Editing an antibody Fv against a Kutzneria carrier domain-containing protein

The target is a carrier domain-containing protein from Kutzneria, or possibly one domain of it: MSSISEQTYQELASVILQCGGITVSIHRLSHRGTTFADIGVDSLGMLAVVRELEHRRRVDLGATAAQDCRTPHQLMSRLCEACDGEV

The starting binder is an antibody Fv with these variable domains: VH: QVQLVQSGAEVKKPGASVKVSCKASGYTFTAYIINWVRQATGQGLEWMGGMDPADGETGYAQKFQGRVTMTTNTAISTAYMELSSLRSEDTAVYYCVRIGYFEVNGEDTYALDPWGQGTLVTVSS VL: QSVLTQPPSASGTPGQRVTISCSGSSSKFANYPVSWYQQLPGTAPKLLIYSNDERFSGVPDRFSGSKSGTSASLAIGGLQSEDEADYYCAATDNSLLPTWVFGGGTRLTVL

Predicted starting complex, target first:
């Protein structure tokens, strides 16, 4: 059973702000219906977000992560699995 | 410590407006939705609406549509609720409350935490 | 607006177990997580139970929650005089800007 911590969503919100200048609540990020497009993160923004998360966590999310992960939940799940963050 | 601290009690006449403030501390203000809930003396809790400080979106209970306005000043981490055209039945304690995020069994869940201390608004002639 | 139904009052003696029910009229509430709040006299409500049965930090284990279908329950075992308070259930929808509904509240008296 995997879950995504409050701190992980807080980090994603921070990365989105840093990379794209976009302020978003963790409530919106954690909502399963939210896409990165809804937030205003385009394909270049996704590359920046993925790269920054890889840097902070010292992990490899895969060459296609920015394309594969359309939602914050998908990206955070992939991040948690890469970090052995499954609980 | 996560806290919500509200402005002091107000006494108003029918037809006036009231604006209650709610200052947040101990967390990133734009990360969480703020709700407003009221409670008339000896009565239950009544949800009035909510506001996402990150993008300014609001949602109001149908009963208060047209009379309530919820705003924020993110620079000072403060939420506001303004209720207009006051009547005697608007006499109540008004609470601000944050929607907290919790994770349970792979599911995201939400609950109301913390609550402000409440602001008594009395409407009398 | 939908309201969750609670009994208006409940009572027990110290050491006993009391339950407080909370039921919704809509089948949609079968899928909505329920939270419970305690309001001591003269104070703001505070969170007891979230996600149907999870105790909030610092809440004694004699408080427990459950949910089945559109009905939820708060149980208080080993009843103590300080448990005398009003208790509210609440539910929220699964929307981007959630709406909330409260039960009418239950006044618990410890005899």
């Amino acid at each position: 059973m995997s879950s995504i911590s409050e701190q992980t969503y807080q980090e994603l919100a921070s990365v989105i702000l840093q990379c794209g200048g976009i302020t978003v609540s963790i409530h919106r990020l954690s909502h399963r219906g939210t896409t990165f497009a809804d937030i205003g993160v385009d394909s270049l923004g996704m590359l920046a977000v993925v790269r920054e998360l890889e840097h902070r966590r010292r992990v490899d999310l895969g060459a296609t992560a920015a394309q594969d992960c359309r939602t914050p939940h998908q990206l955070m799940s992939r991040l948690c699995e890469a970090c052995d963050g499954e609980v | 410590q996560v806290q919500l601290v509200q402005s002091g009690a107000e006494v108003k006449k029918p037809g006036a407006s009231v604006k209650v403030s709610c200052k947040a501390s101990g967390y990133t203000f734009t990360a969480y939705i703020i709700n407003w809930v009221r409670q008339a003396t000896g009565q239950g809790l009544e949800w009035m609406g909510g506001m996402d400080p990150a993008d300014g979106e609001t949602g109001y209970a149908q009963k208060f549509q047209g009379r309530v306005t919820m705003t924020t000043n993110t620079a000072i981490s403060t939420a506001y609720m303004e209720l207009s055209s006051l009547r005697s039945e608007d006499t109540a304690v008004y609470y601000c409350v944050r929607i907290g995020y919790f994770e349970v069994n792979g599911e995201d869940t939400y609950a109301l935490d913390p609550w402000g201390q409440g602001t008594l608004v009395t409407v009398s002639s | 607006q939908s309201v969750l139904t609670q009994p208006p009052s409940a009572s027990g003696t110290p050491g006993q177990r009391v339950t407080i029910s909370c039921s919704g009229s809509s089948s949609k509430f079968a899928n909505y997580p329920v939270s419970w709040y305690q309001q001591l006299p003269g104070t703001a409500p505070k969170l007891l139970i979230y996600s149907n049965d999870e105790r909030f930090s610092g809440v004694p284990d004699r408080f427990s929650g459950s949910k089945s279908g559109t009905s939820a329950s708060l149980a208080i075992g080993g009843l103590q005089s300080e448990d005398e308070a009003d208790y509210y259930c609440a539910a929220t929808d699964n929307s981007l800007l959630p709406t909330w509904v409260f039960g009418g509240g239950t006044r618990l008296t410890v005899l």

Residues are numbered sequentially along each chain shown, not by an antibody convention. The site centres on the target stretch from Thr23 to Thr34, which runs from a loop through a short helix and into another loop. Beside it lie the target's N-terminal residues, including helical Ser5, Glu6, Tyr9 and Gln10, and its His73. The heavy-chain CDR loops cover most of this surface, while light-chain CDR-L3 meets target His27 and His31. Every structure and outcome here is a computed view of the interface, and none has been measured in a laboratory.

1. With heavy-chain Y32N, binding is expected to decrease relative to the starting design. In CDR-H1, Tyr32 hydrogen bonds to target Glu6 and Gln10 and rests against target Ile26. Asparagine is probably too short to span these residues, but the variant cannot be placed reliably on the target, so its contacts are unknown. Tyr32 stays.

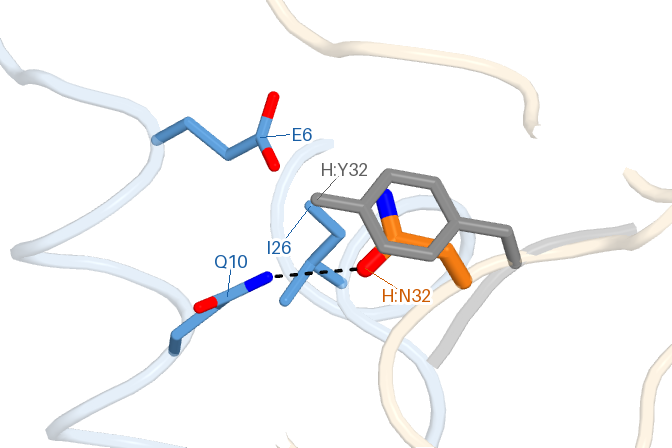
Heavy-chain Y32N, with the old side chain in gray, the new one in orange, and target Glu6, Gln10 and Ile26 in blue. Throughout, dashed lines are the polar contacts of just the one model drawn; the text counts only contacts that most of the models share.

2. Following heavy-chain E103Y, the complex shows greatly improved predicted binding. In CDR-H3, Glu103 hydrogen bonds to target Ser3 and lies along Ser3, Ile4 and Ser5, whereas the tyrosine rests only on Ser5. Nearby, heavy-chain Tyr101 trades its hydrogen bond to the target Ile4 backbone for one to Ser5, and also packs against that serine. The benefit may come from this rearrangement, or from removing a charge that has no salt-bridge partner on the target. E103Y is carried forward.

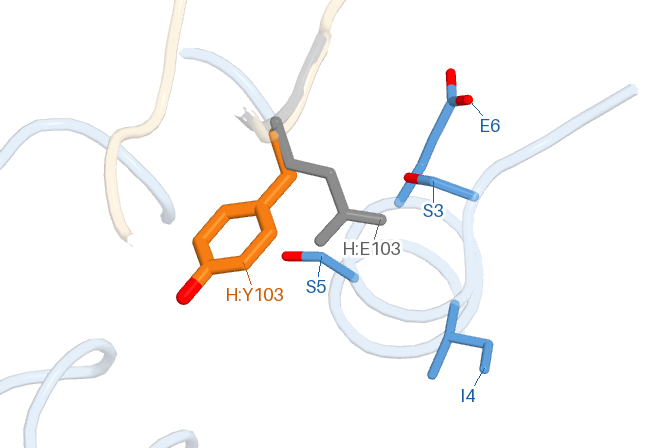
Heavy-chain E103Y beside target Ser3, Ile4, Ser5 and Glu6.

3. Checked in silico, heavy-chain Y110D looks like a major downgrade from the best design so far. Tyr110 in CDR-H3 lies against target His27 and hydrogen bonds to target Ser30, while aspartate only grazes His27. Heavy-chain Ile99 gains contact with that histidine, but heavy-chain Tyr101 loses its packing on target Tyr9 and Ser30, and the heavy-chain Gly106 backbone lets go of target Arg32. The ring seems to support the surrounding loop as well as touch the target, and it is retained.

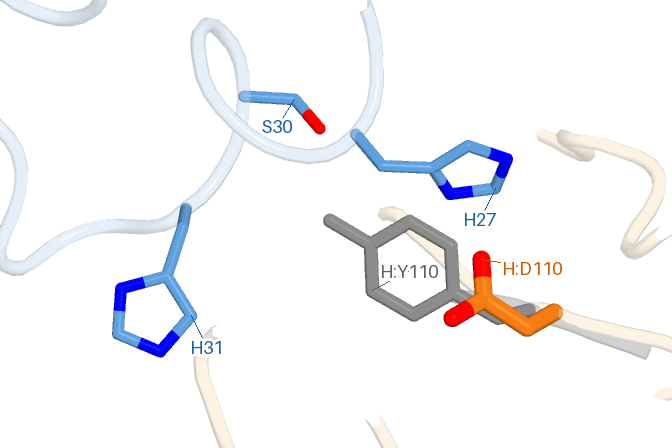
Heavy-chain Y110D with target His27, Ser30 and His31.

4. Applied to the best design so far, heavy-chain Y32L is predicted to disfavor binding. Leucine fits against target Glu6, Ile26 and His27 but cannot make the tyrosine's hydrogen bonds. Among other shifts, heavy-chain Arg98 gains a salt bridge to target Glu6, while target Ser5 loses its hydrogen bond with heavy-chain Tyr101 and its packing with heavy-chain Tyr103. Since both asparagine and leucine fall short, the position probably benefits from a ring and a polar tip together. The edit is dropped.

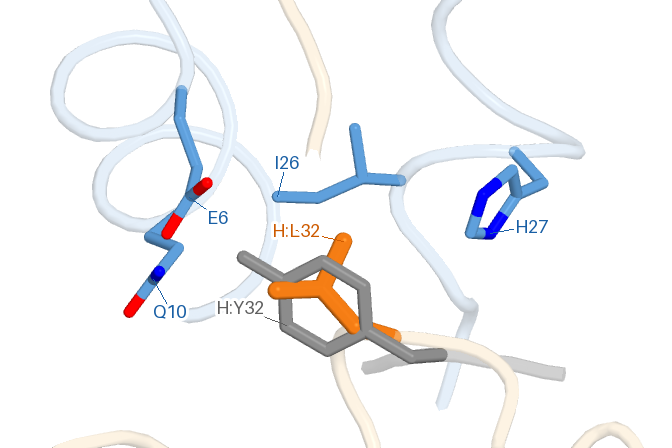
Heavy-chain Y32L among target Glu6, Gln10, Ile26 and His27.

5. Once light-chain W100F is made, binding is expected to fall far below that of the best design so far. Neither residue at this CDR-L3 position keeps a stable contact with the target. Elsewhere, heavy-chain Tyr101 loses its hydrogen bond to target Ser5, and heavy-chain Tyr103 gains packing on target Ile4. These shifts hardly explain so large a loss, though the tryptophan may brace the binding loops from behind. Trp100 stays.

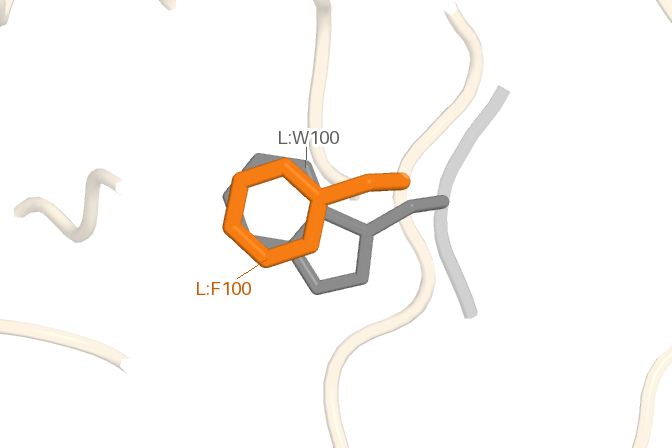
Light-chain W100F, with no target residue near enough to be drawn.

6. Following heavy-chain Y110I, modelled binding is severely impaired. The variant has no dependable bound arrangement to compare with the tyrosine's contacts at target His27 and Ser30. Isoleucine is hydrophobic but has neither a flat ring nor a hydroxyl, which suggests that nonpolar bulk alone is not enough here. The best design so far keeps Tyr110.

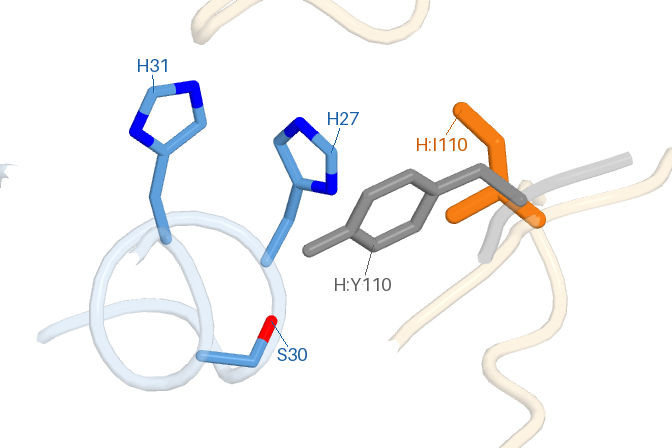
Heavy-chain Y110I near target His27, Ser30 and His31.

7. In silico, heavy-chain D52T looks like a large step down. Asp52 in CDR-H2 hydrogen bonds to target Ser25, which threonine only brushes. Light-chain Leu96 gains contact with target Arg28, heavy-chain Tyr103 moves from target Ser5 to Ile4, and heavy-chain Tyr101 loses its bond to Ser5. Threonine can form hydrogen bonds too, but it apparently lacks the carboxylate's reach or geometry. Asp52 is kept.

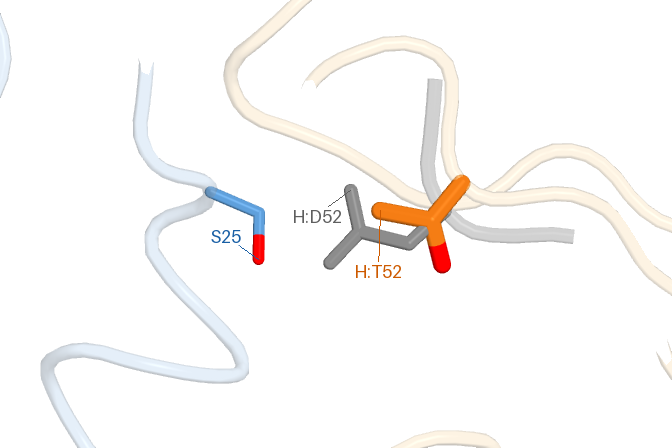
Heavy-chain D52T next to target Ser25.

8. Applied to the best design so far, heavy-chain E107N strongly disfavors predicted binding. Both the glutamate and the asparagine at this CDR-H3 position make only glancing contact with target Arg32, so the contacts do not explain the result. The edit removes a charge and shortens the side chain at once, and this variant cannot separate the two effects. Glu107 remains.

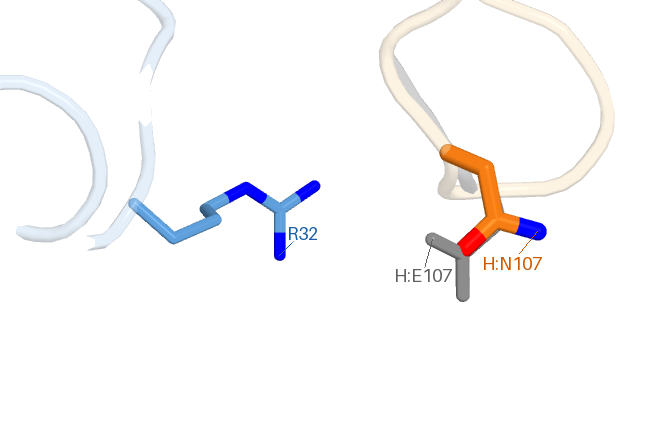
Heavy-chain E107N beside target Arg32.

9. With heavy-chain A31L, binding is expected to increase relative to the best design so far. Ala31 in CDR-H1 makes a backbone-to-backbone hydrogen bond with target Ile26. Leucine preserves it and adds side-chain packing against target Gln10 and Ile26. The likely gain is that a larger nonpolar group covers surface the alanine's methyl leaves open. A31L is carried forward alongside E103Y.

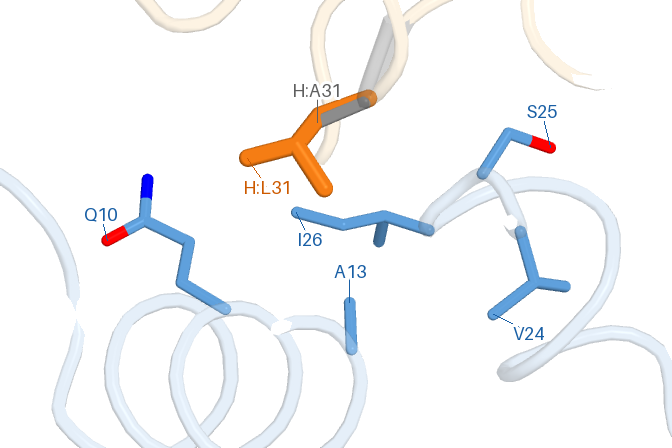
Heavy-chain A31L with target Gln10, Ala13, Val24, Ser25 and Ile26.

10. Following heavy-chain Y101V, the complex shows much weaker predicted binding than the best design so far. Tyr101 hydrogen bonds to target Ser5 and nestles among target Ser5, Glu6, Tyr9, Ile26 and Ser30, linking two helices. Valine reaches only target Ile26 and His27. The backbones of heavy-chain Ile33 and Ile99 gain hydrogen bonds to His27, but heavy-chain Asp108 and Tyr110 lose theirs to target His73 and Ser30, respectively. Valine appears too small to bridge the helices and is not kept.

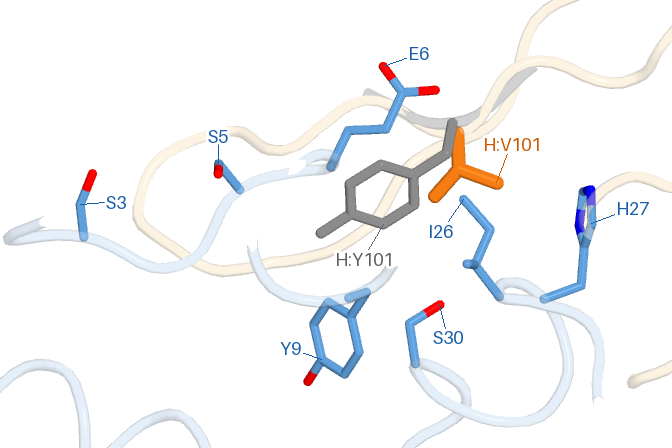
Heavy-chain Y101V among target Ser5, Glu6, Tyr9, Ile26, His27 and Ser30.

11. Checked computationally, heavy-chain L31P looks like a severe downgrade. Leu31 provides packing on target Gln10 and Ile26 and a backbone hydrogen bond to the latter. Proline has no amide hydrogen and restricts the backbone, so it may distort this part of CDR-H1, although the modelled complex is too uncertain to confirm that. Leu31 stays.

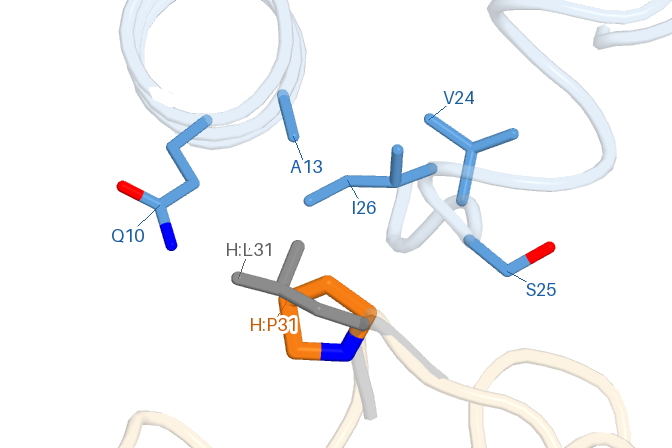
Heavy-chain L31P near target Gln10, Ala13, Val24, Ser25 and Ile26.

12. Applied to the best design so far, heavy-chain E107Q is predicted to be neutral for binding. In this background Glu107 forms a salt bridge with target Arg32, whereas glutamine makes no lasting target contact. The bridge therefore seems to contribute little overall. Glutamine keeps glutamate's length and the poorly tolerated asparagine does not, so length or backbone preference may matter more than charge. With no clear gain, Glu107 is retained.

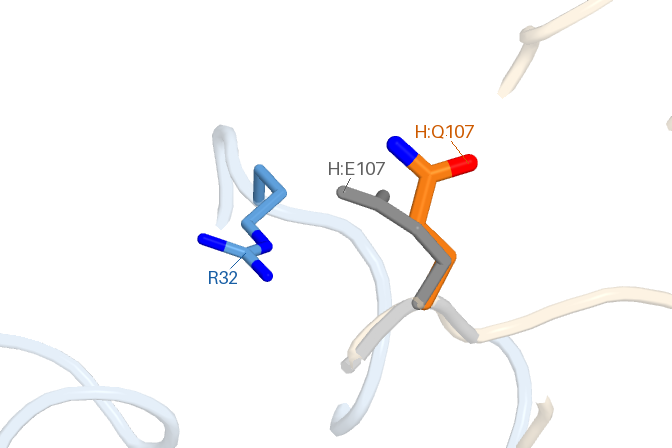
Heavy-chain E107Q with target Arg32.

13. Once heavy-chain L31S is introduced, binding is expected to drop sharply relative to the best design so far. Serine keeps the backbone hydrogen bond to target Ile26 but gives up the packing on target Gln10 and Ile26. This supports the inference that leucine's advantage lies in its nonpolar side chain, which a small polar one cannot replace. The edit is discarded.

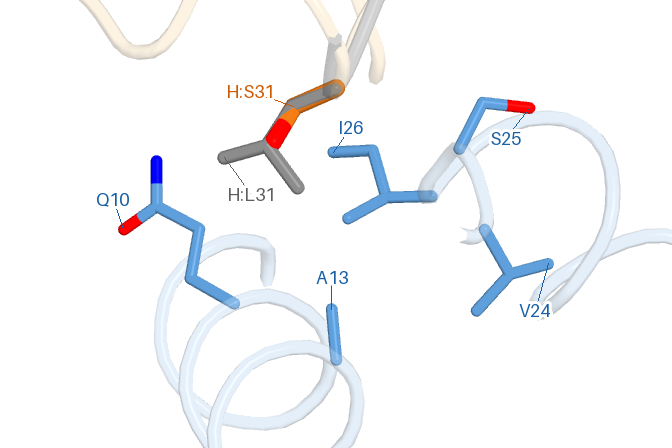
Heavy-chain L31S beside target Gln10, Ala13, Val24, Ser25 and Ile26.

14. Following heavy-chain D108H, computed binding is greatly impaired. In the best design so far, Asp108 of CDR-H3 sits against target Ser30 and hydrogen bonds to target His73. Histidine still touches Ser30 but loses that bond and leans on target Tyr9. Heavy-chain Tyr101 in turn loses contact with target Ser5 and Tyr9, though heavy-chain Ile99 and Tyr103 make new contacts. The larger ring may be crowding Tyr101 out of position. Asp108 stays.

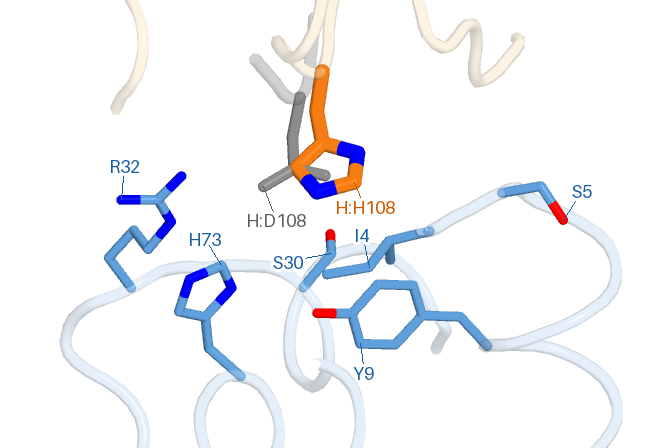
Heavy-chain D108H with target Ser5, Tyr9, Ser30, Arg32 and His73.

15. Checked in silico, light-chain L96W looks like a wash. Leu96 in CDR-L3 rests on target His31. Tryptophan instead lies against target Arg28 and Thr34 and makes a backbone hydrogen bond to Arg28, which also gains salt bridges with heavy-chain Asp52 and Glu57. The added contacts bring no predicted benefit, perhaps because leaving His31 and immobilizing the arginine offset them. Leu96 is kept.

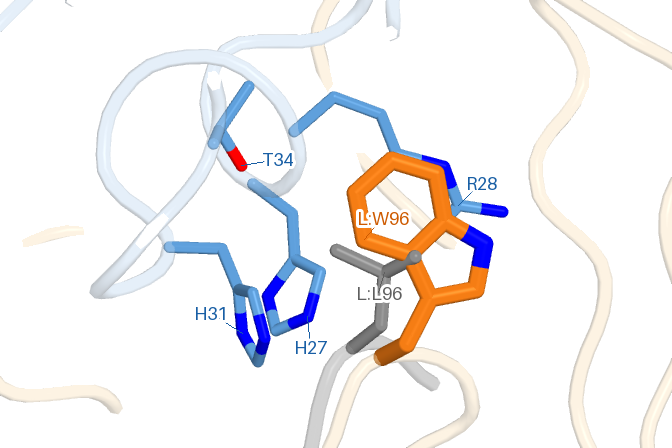
Light-chain L96W among target His27, Arg28, His31 and Thr34.

16. Applied to the best design so far, heavy-chain Y101L is predicted to disfavor binding strongly. Leucine retains packing on target Ile26 and Ser30 but, like valine, misses target Ser5, Glu6 and Tyr9. Heavy-chain Ile33 and Ile99 again gain backbone hydrogen bonds to target His27, while light-chain Pro98 leaves that histidine and heavy-chain Asp108 loses target His73. Both aliphatic replacements suggest that the tyrosine's reach to the N-terminal helix matters, and it stays.

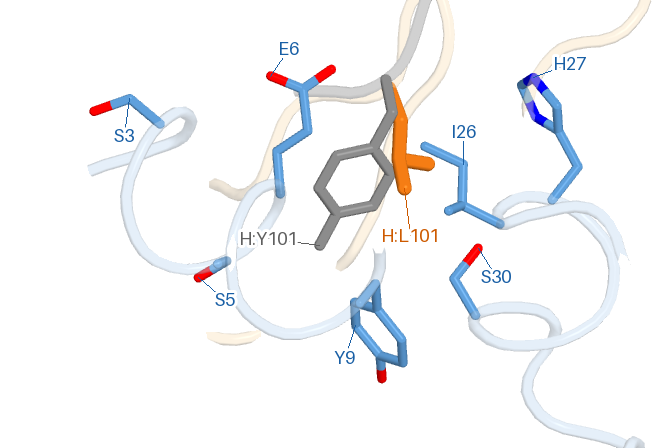
Heavy-chain Y101L with target Ser5, Glu6, Tyr9, Ile26, His27 and Ser30.

The best design overall carries heavy-chain A31L+E103Y. It is predicted to bind far better than the starting design, and its interface is modelled with confidence.

Its sequence is: VH: QVQLVQSGAEVKKPGASVKVSCKASGYTFTLYIINWVRQATGQGLEWMGGMDPADGETGYAQKFQGRVTMTTNTAISTAYMELSSLRSEDTAVYYCVRIGYFYVNGEDTYALDPWGQGTLVTVSS VL: QSVLTQPPSASGTPGQRVTISCSGSSSKFANYPVSWYQQLPGTAPKLLIYSNDERFSGVPDRFSGSKSGTSASLAIGGLQSEDEADYYCAATDNSLLPTWVFGGGTRLTVL

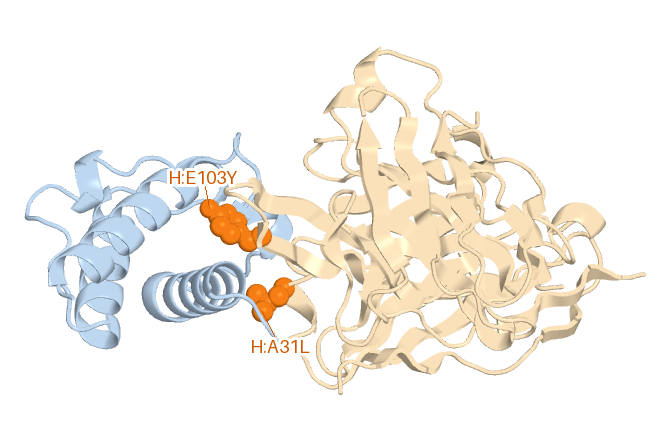
The whole final complex, with the target in pale blue, the binder in pale orange, and heavy-chain Leu31 and Tyr103 side chains as orange spheres.

Against this target, the predictions favor an interface carried by heavy-chain tyrosines that combine packing with hydrogen bonding. Tyr32 joins target Glu6, Gln10 and Ile26, Tyr101 spans from target Ser5 and Tyr9 to Ile26 and Ser30, and Tyr110 covers target His27 and Ser30. They also favor tyrosine over glutamate at heavy-chain position 103, beside target Ser5. At heavy-chain position 31 they prefer a nonpolar side chain such as leucine, which packs on target Gln10 and Ile26 while preserving the backbone hydrogen bond. Aspartate suits heavy-chain positions 52 and 108, facing target Ser25 and His73, and either glutamate or glutamine suits heavy-chain position 107.

The predictions argue against smaller, non-aromatic residues at heavy-chain positions 32, 101 and 110. In the same chain they disfavor proline or serine at 31, threonine at 52, asparagine at 107 and histidine at 108. Light-chain position 96 accepts leucine or tryptophan, while light-chain Trp100 is best kept even though it has no steady hold on the target.